The target is gamma carboxymuconolactone decarboxylase from Bradyrhizobium retamae.

Target sequence: MADSDLFERGLKKRRQVLGEKYVDANLAGSDDFMMTFQRAVTELAWGYAWSRPGLDQKTRSLLTLGILGGLGRFQELGIYINAALASGATVDEIKEALVQITVYCGTPAGRQAFLAAHDALKSHTD

Starting nanobody, numbered sequentially along the chain: DVQLVESGGGLVQAGGSLRVSCAASGRTKNILTSGWFRQAPGKEREFVAAIKLFDDSTYYADSVKGRFTISRDSAKNTVYLQMNSLKPEDTAVYYCAAIIYNFGVKLSRAEDWQYWGQGTQVTVSS

This is the structural model for those sequences.
């Protein structure tokens, strides 16, 4: 299946927000079955939602942290800490999103969100 | 949008001490990690030390561990490298560097650092 203009726009945005190395590894590791998902997420999340001008990218990234925390998707929340940083959020602003999760989704969810964010902020390979 | 300016370099005798400083300006609240590299004539840039501003954790190259101390003053947006027990092989241009997003970062890899100062010369004489 040929790549669409929406896919090309989405891939550029996805690389910008999540990092080229991480994105390219996900794509390279995907067989034909998984590429259906990869095209959908690249087009719909990144080409459409993340490319919309009505909410700046920083605000959208903090909103996304809240959604993931509320759903208990803490592994994904950790990935999106880096997305928030790449989108211009400060550590203090990220903490504010985690506070919001803690109050509105409960302290167990808040704890896991804080732990996932803490791990993401401390990580490096050496 | 981040500017880094080093100061405090100079000539010092072997066994002596010197402190270099790095003042940051611009979008300083987005800095995650500050650090120092050095480059001797004819050699590649070499990692020296890093401090993560999130929790002040510190990291050092083996060649300087125990002799150099990285620290910061958040009120002044300034990072310091205290260099003790200096040796002639410490002679180099010392560069301040910064990371603003944490995506697969290897601290020792210069390509993973996004902002750089102009450098300050440190010369250790015998």
């Amino acid at each position: 299946m040929a790549d669409s203009d929406l896919f090309e726009r989405g891939l550029k945005k996805r690389r910008q927000v999540l990092g080229e190395k991480y994105v390219d590894a996900n794509l390279a590791g995907s067989d034909d079955f998984m590429m259906t998902f990869q095209r959908a997420v690249t087009e719909l999340a990144w080409g459409y939602a993340w490319s919309r001008p009505g909410l700046d990218q920083k605000t959208r990234s903090l909103l996304t942290l809240g959604i993931l925390g509320g759903l208990g998707r803490f592994q994904e929340l950790g990935i999106y800490i880096n997305a928030a940083l790449a989108s211009g959020a400060t550590v203090d602003e990220i903490k504010e999103a985690l506070v919001q999760i803690t109050v509105y989704c409960g302290t167990p969810a808040g704890r896991q969100a804080f732990l996932a964010a803490h791990d993401a902020l401390k990580s490096h390979t050496d | 949008d981040v500017q880094l300016v080093e100061s405090g370099g100079g000539l010092v005798q072997a066994g002596g001490s010197l402190r270099v400083s790095c003042a940051a300006s611009g979008r300083t609240k987005n800095i995650l990690t500050s650090g120092w590299f050095r480059q001797a004539p004819g050699k590649e840039r070499e990692f020296v030390a890093a401090i993560k501003l999130f929790d002040d954790s510190t990291y050092y190259a083996d060649s300087v561990k125990g002799r150099f101390t990285i620290s910061r003053d958040s009120a002044k947006n300034t990072v310091y490298l205290q260099m003790n027990s200096l040796k002639p092989e410490d002679t180099a241009v010392y560069y301040c560097a910064a990371i603003i997003y944490n995506f697969g970062v290897k601290l020792s890899r210069a390509e993973d650092w996004q902002y750089w100062g102009q450098g300050t010369q440190v010369t250790v004489s015998s």

Every structure and binding outcome here is a computed prediction, not a measurement.

Problem: Does F54L undermine what the starting design is predicted to do well?

Solution: Yes, predicted binding weakens. The binder's F54, in CDR2, rests against H118, L121 and K122 on a target helix. With leucine there, the binder has no reliable pose. A broad aromatic ring probably covers this patch better than a smaller, branched side chain.

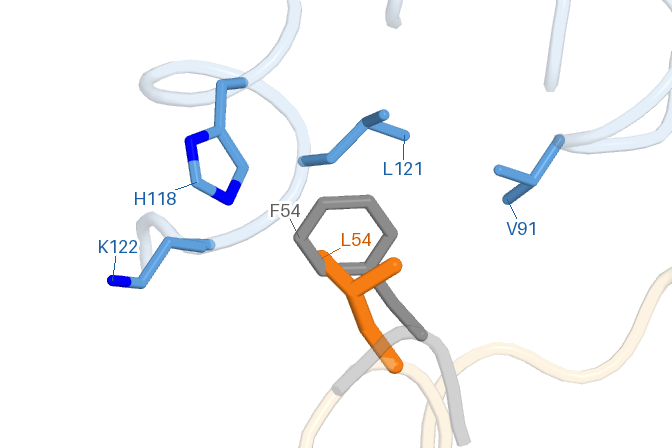
F54L near target V91, H118, L121 and K122, with the old side chain gray, the new one orange and target residues blue. These views use one predicted model apiece and draw its polar contacts as dashes; the discussion ignores those that don't recur across predictions.

Problem: Does R27E sacrifice predicted binding strength?

Solution: Yes, it does. The binder's R27, in CDR1, only grazes target G88, yet glutamate leaves the complex without a trustworthy pose. So faint a contact doesn't explain the loss.

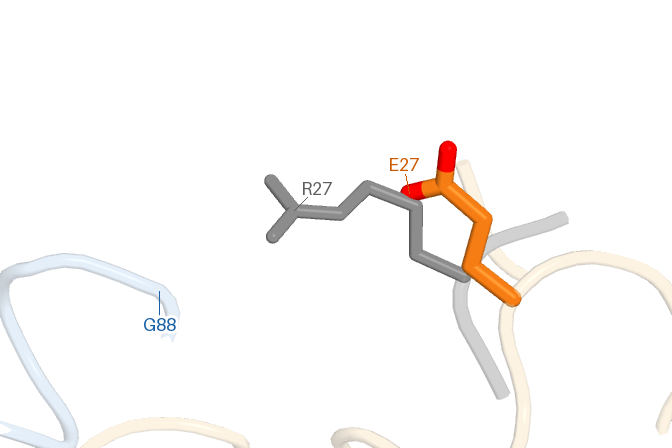
R27E near target G88.

Problem: Is the S57A mutant predicted to strengthen or weaken binding?

Solution: It is predicted to weaken it. Serine in this CDR2 position brushes target K122, while alanine makes no consistent contact. The binder's Y101 gains packing on target A86, but its S108 loses a backbone hydrogen bond to target D126. The serine hydroxyl may be a useful polar neighbor for the lysine.

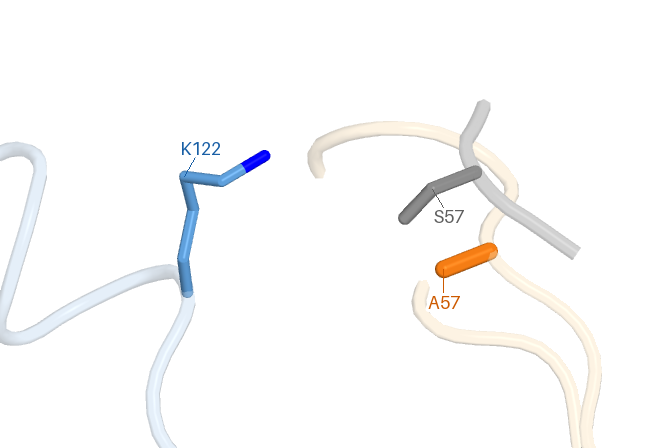
S57A near target K122.

Problem: Does I100T affect how the nanobody binds?

Solution: It seems to, as predicted binding weakens. Isoleucine and threonine both just skim target L85 from CDR3, and the binder's Y101 gains packing on target A86. These contacts don't account for the drop, and the starting design remains the best so far.

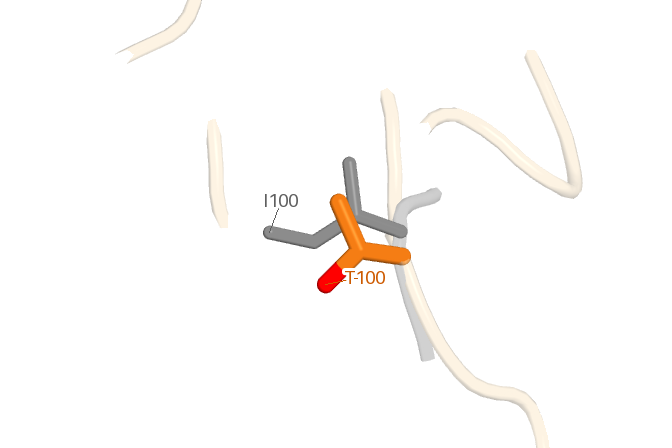
I100T, with no target residue close enough to be drawn.

Problem: Would the K106L mutant be preferred over the best design so far?

Solution: No, it is predicted to bind far worse. The binder's K106, in CDR3, lies against D126, the acidic end of the target chain. With leucine, no convincing pose emerges. A flexible, positive side chain plausibly suits that spot better than a greasy one.

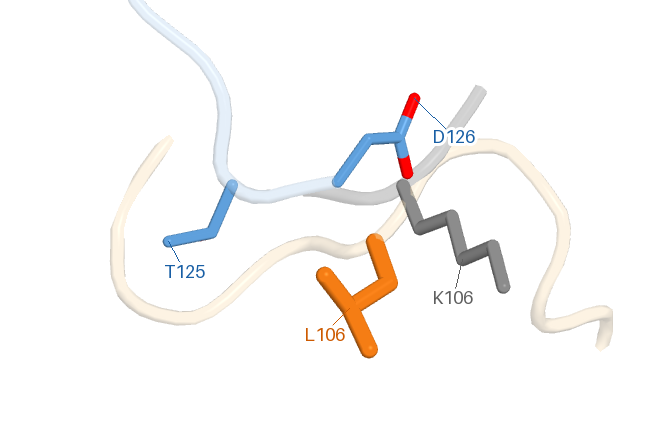
K106L near target T125 and D126.

Problem: What is the expected outcome of R27I relative to the best design so far?

Solution: Binding is likely to be severely impaired. The binder's arginine has only its glancing contact with target G88, but isoleucine leaves the pose unresolved. Both an acidic and a hydrophobic replacement fare badly, so R27 may matter in a way its contacts don't show.

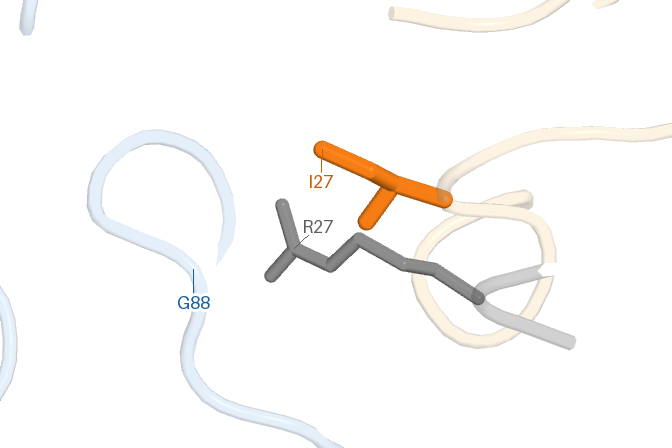
R27I near target G88.

Problem: Does K52F undermine what the best design so far does well?

Solution: No, it is predicted to build on it. The binder's K52, in CDR2, hydrogen bonds to the target backbone at K122 and S123, and both bonds to and packs against H124. Phenylalanine gives up those bonds and lies against K122 and H124. The binder's D55 also gains packing on target K122, as does its Y101 on target A86.

A ring can nestle against a histidine and the hydrocarbon stem of a lysine. The replacement also removes a positive charge near target K122, and either effect could explain the gain. K52F is carried forward.

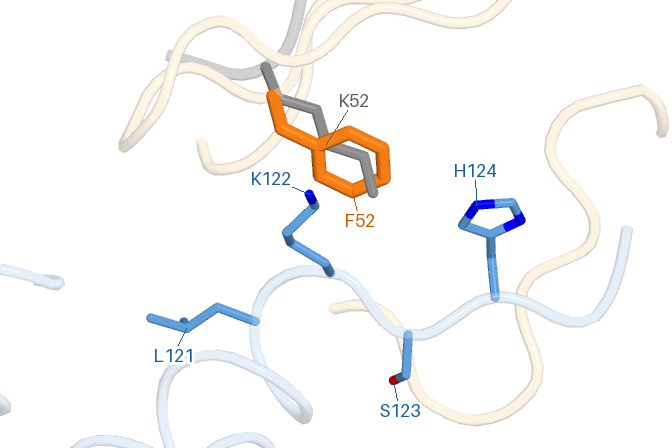
K52F near target L121, K122, S123 and H124.

Problem: Does F54Y sacrifice binding strength?

Solution: Yes, it is predicted to bind less well than the K52F design. Tyrosine covers target H118, L121 and K122 just as phenylalanine does. Hydrogen bonds appear from binder N30 to the target's A89 backbone and from binder S57 to target K122, while binder L107 stops packing on target D126. The added hydroxyl may be awkward to accommodate, though the contacts don't settle it.

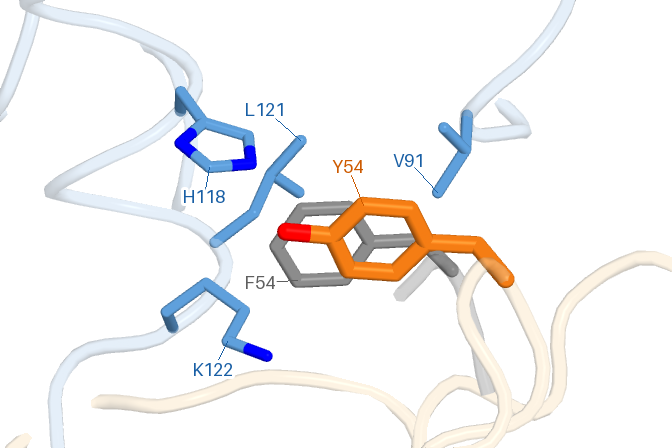
F54Y near target V91, H118, L121 and K122.

Problem: With K52F in place, is I100T predicted to strengthen or weaken binding?

Solution: It is predicted to strengthen it. Threonine, like isoleucine, scarcely reaches target L85. The binder's F103 gains packing on target A86, and its S108 loses a hydrogen bond to target D126.

The smaller side chain might let CDR3 settle differently, but its own contact offers no explanation. Since the same replacement hurts the starting design, its value appears to depend on the background. K52F/I100T is now the best design so far.

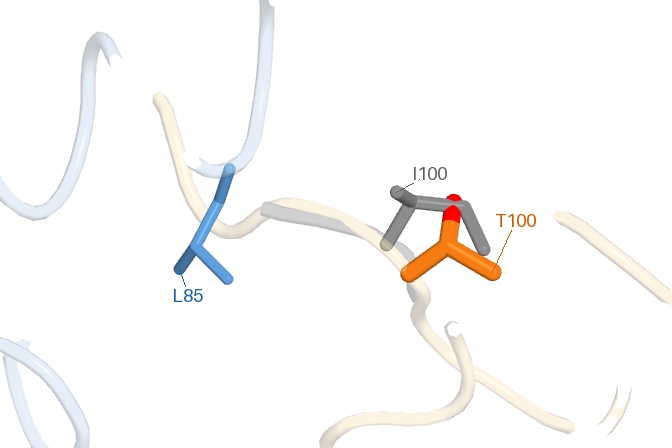
I100T near target L85.

Problem: Does D55R affect how the nanobody binds?

Solution: It seems to, with predicted binding falling sharply. The binder's D55, in CDR2, forms a salt bridge with target K122, and the arginine mutant has no dependable pose. Reversing the charge presumably turns attraction into repulsion.

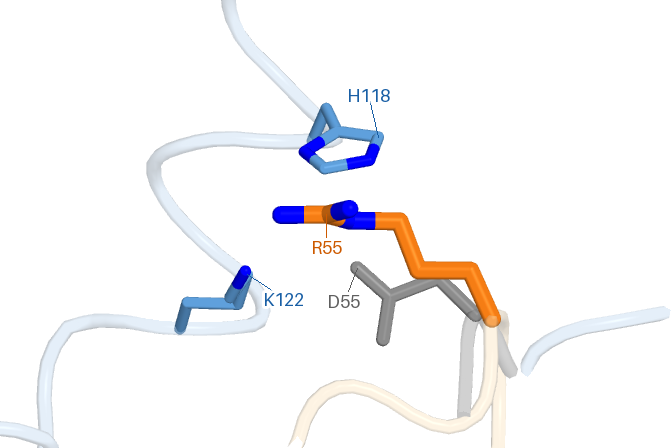
D55R, laid onto the earlier design's pose, near target H118 and K122.

Problem: Would the K29S mutant be preferred over the best design so far?

Solution: No, K52F/I100T is predicted to bind better. Lysine and serine alike make only marginal contact with target T90 from CDR1. Over in CDR3, the binder's N102 now bonds to target N82 through its backbone instead of its side chain, and loses its hydrogen bond to the target's A120 backbone. That shift may be the cost, though its link to position 29 is unclear.

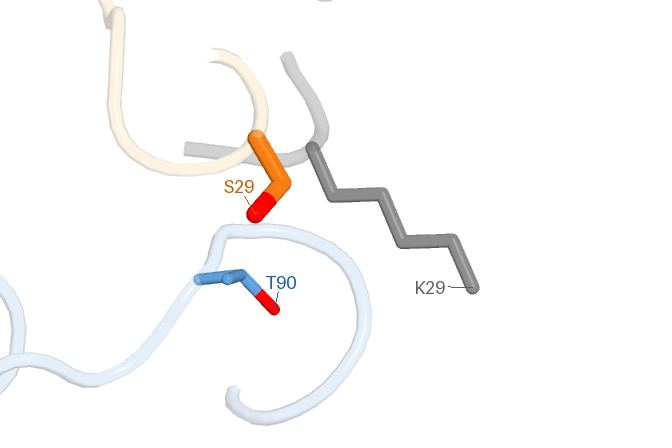
K29S near target T90.

Problem: What is the expected outcome of V105S relative to the best design so far?

Solution: Binding is likely to be impaired. The binder's V105, in CDR3, packs against target H124, whereas serine makes a backbone-to-backbone hydrogen bond with it. The binder's N102 again switches to its backbone to bond with target N82. Valine's nonpolar cover for the histidine appears to be worth more than the new bond.

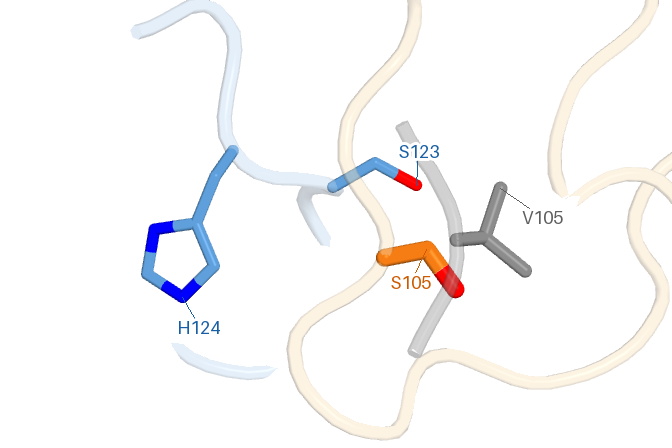
V105S near target S123 and H124.

Problem: Does F103M undermine what the best design so far does well?

Solution: Yes, the prediction is for weaker binding. The binder's F103, in CDR3, spans target V17, L18, G19, N82, A83 and A86. Methionine keeps L18 and N82 but otherwise shifts to Y22 and I79. Binder N102 gains packing on target S123 and loses its hydrogen bond to N82, while binder L32 comes off target L121. A flexible chain probably fills this largely nonpolar site less well than a flat ring.

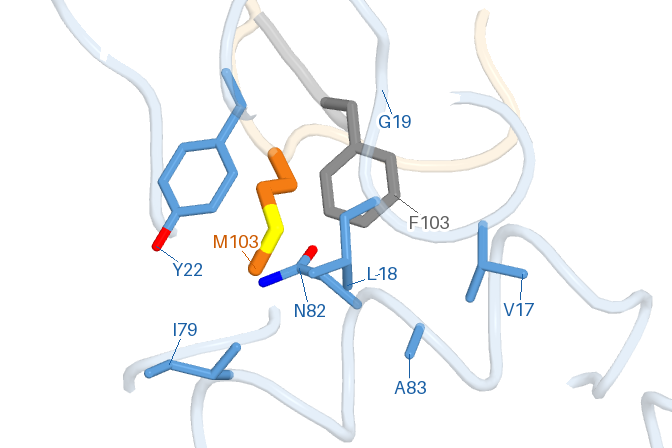
F103M near target V17, L18, G19, Y22, I79, N82 and A83.

Problem: Does L32G sacrifice predicted binding strength?

Solution: Yes, a great deal of it. The binder's L32, in CDR1, sits against target L121 and H124, and with glycine the binder finds no credible pose. Removing the side chain likely leaves a gap and may also loosen the loop.

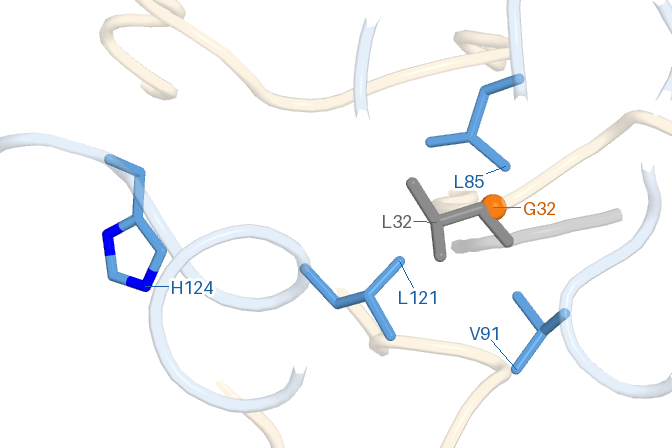
L32G near target L85, V91, L121 and H124.

Problem: Is the F103Q mutant predicted to strengthen or weaken binding?

Solution: It is predicted to weaken it. Of the target patch under phenylalanine, from V17 to G19 and around N82 to A86, glutamine holds only N82. Binder K106 gains a backbone hydrogen bond to target T125, but binder L32 leaves target L121, and binder N102 loses its bonds to target N82 and the A120 backbone. As with methionine, losing the ring seems to spoil the fit, and a polar amide is a poor match for this surface.

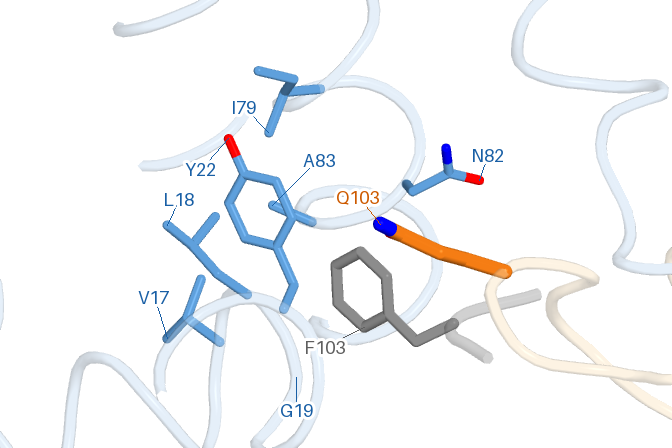
F103Q near target V17, L18, G19, Y22, I79, N82 and A83.

The best design overall is K52F/I100T. It is predicted to bind far better than the starting nanobody, although confidence in its modelled interface is only moderate.

Final sequence: DVQLVESGGGLVQAGGSLRVSCAASGRTKNILTSGWFRQAPGKEREFVAAIFLFDDSTYYADSVKGRFTISRDSAKNTVYLQMNSLKPEDTAVYYCAAITYNFGVKLSRAEDWQYWGQGTQVTVSS

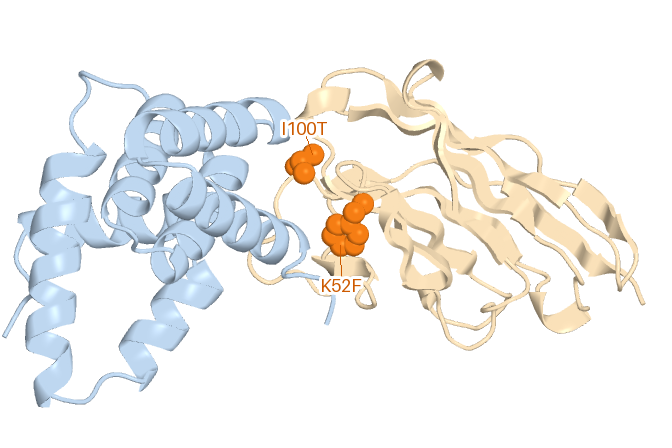
The whole final complex, with the target pale blue, the binder pale orange and the side chains that differ from the start as orange spheres.

Against this target, the predictions favor nonpolar packing around the end of its chain, from H118 to T125. That means phenylalanine at binder positions 52 and 54, with leucine at 32 and valine at 105 against target H124. They also favor phenylalanine at binder position 103, over the patch formed by target V17, L18, N82 and A86.

The preferred polar partners are binder D55 and S57 beside target K122, and binder K106 beside target D126. The binder's N102, never itself replaced, hydrogen bonds to target N82, A120, S123 and H124, and several weaker mutants disturb that network. Threonine at binder position 100 is favored only with F52 present.

The predictions argue against a positive charge at binder position 55, a greasy residue at 106, shrinking 32 or 105, and trading the phenylalanines at 54 and 103 even for similar side chains. They also favor leaving the binder's R27 and K29 alone, however lightly these touch the target.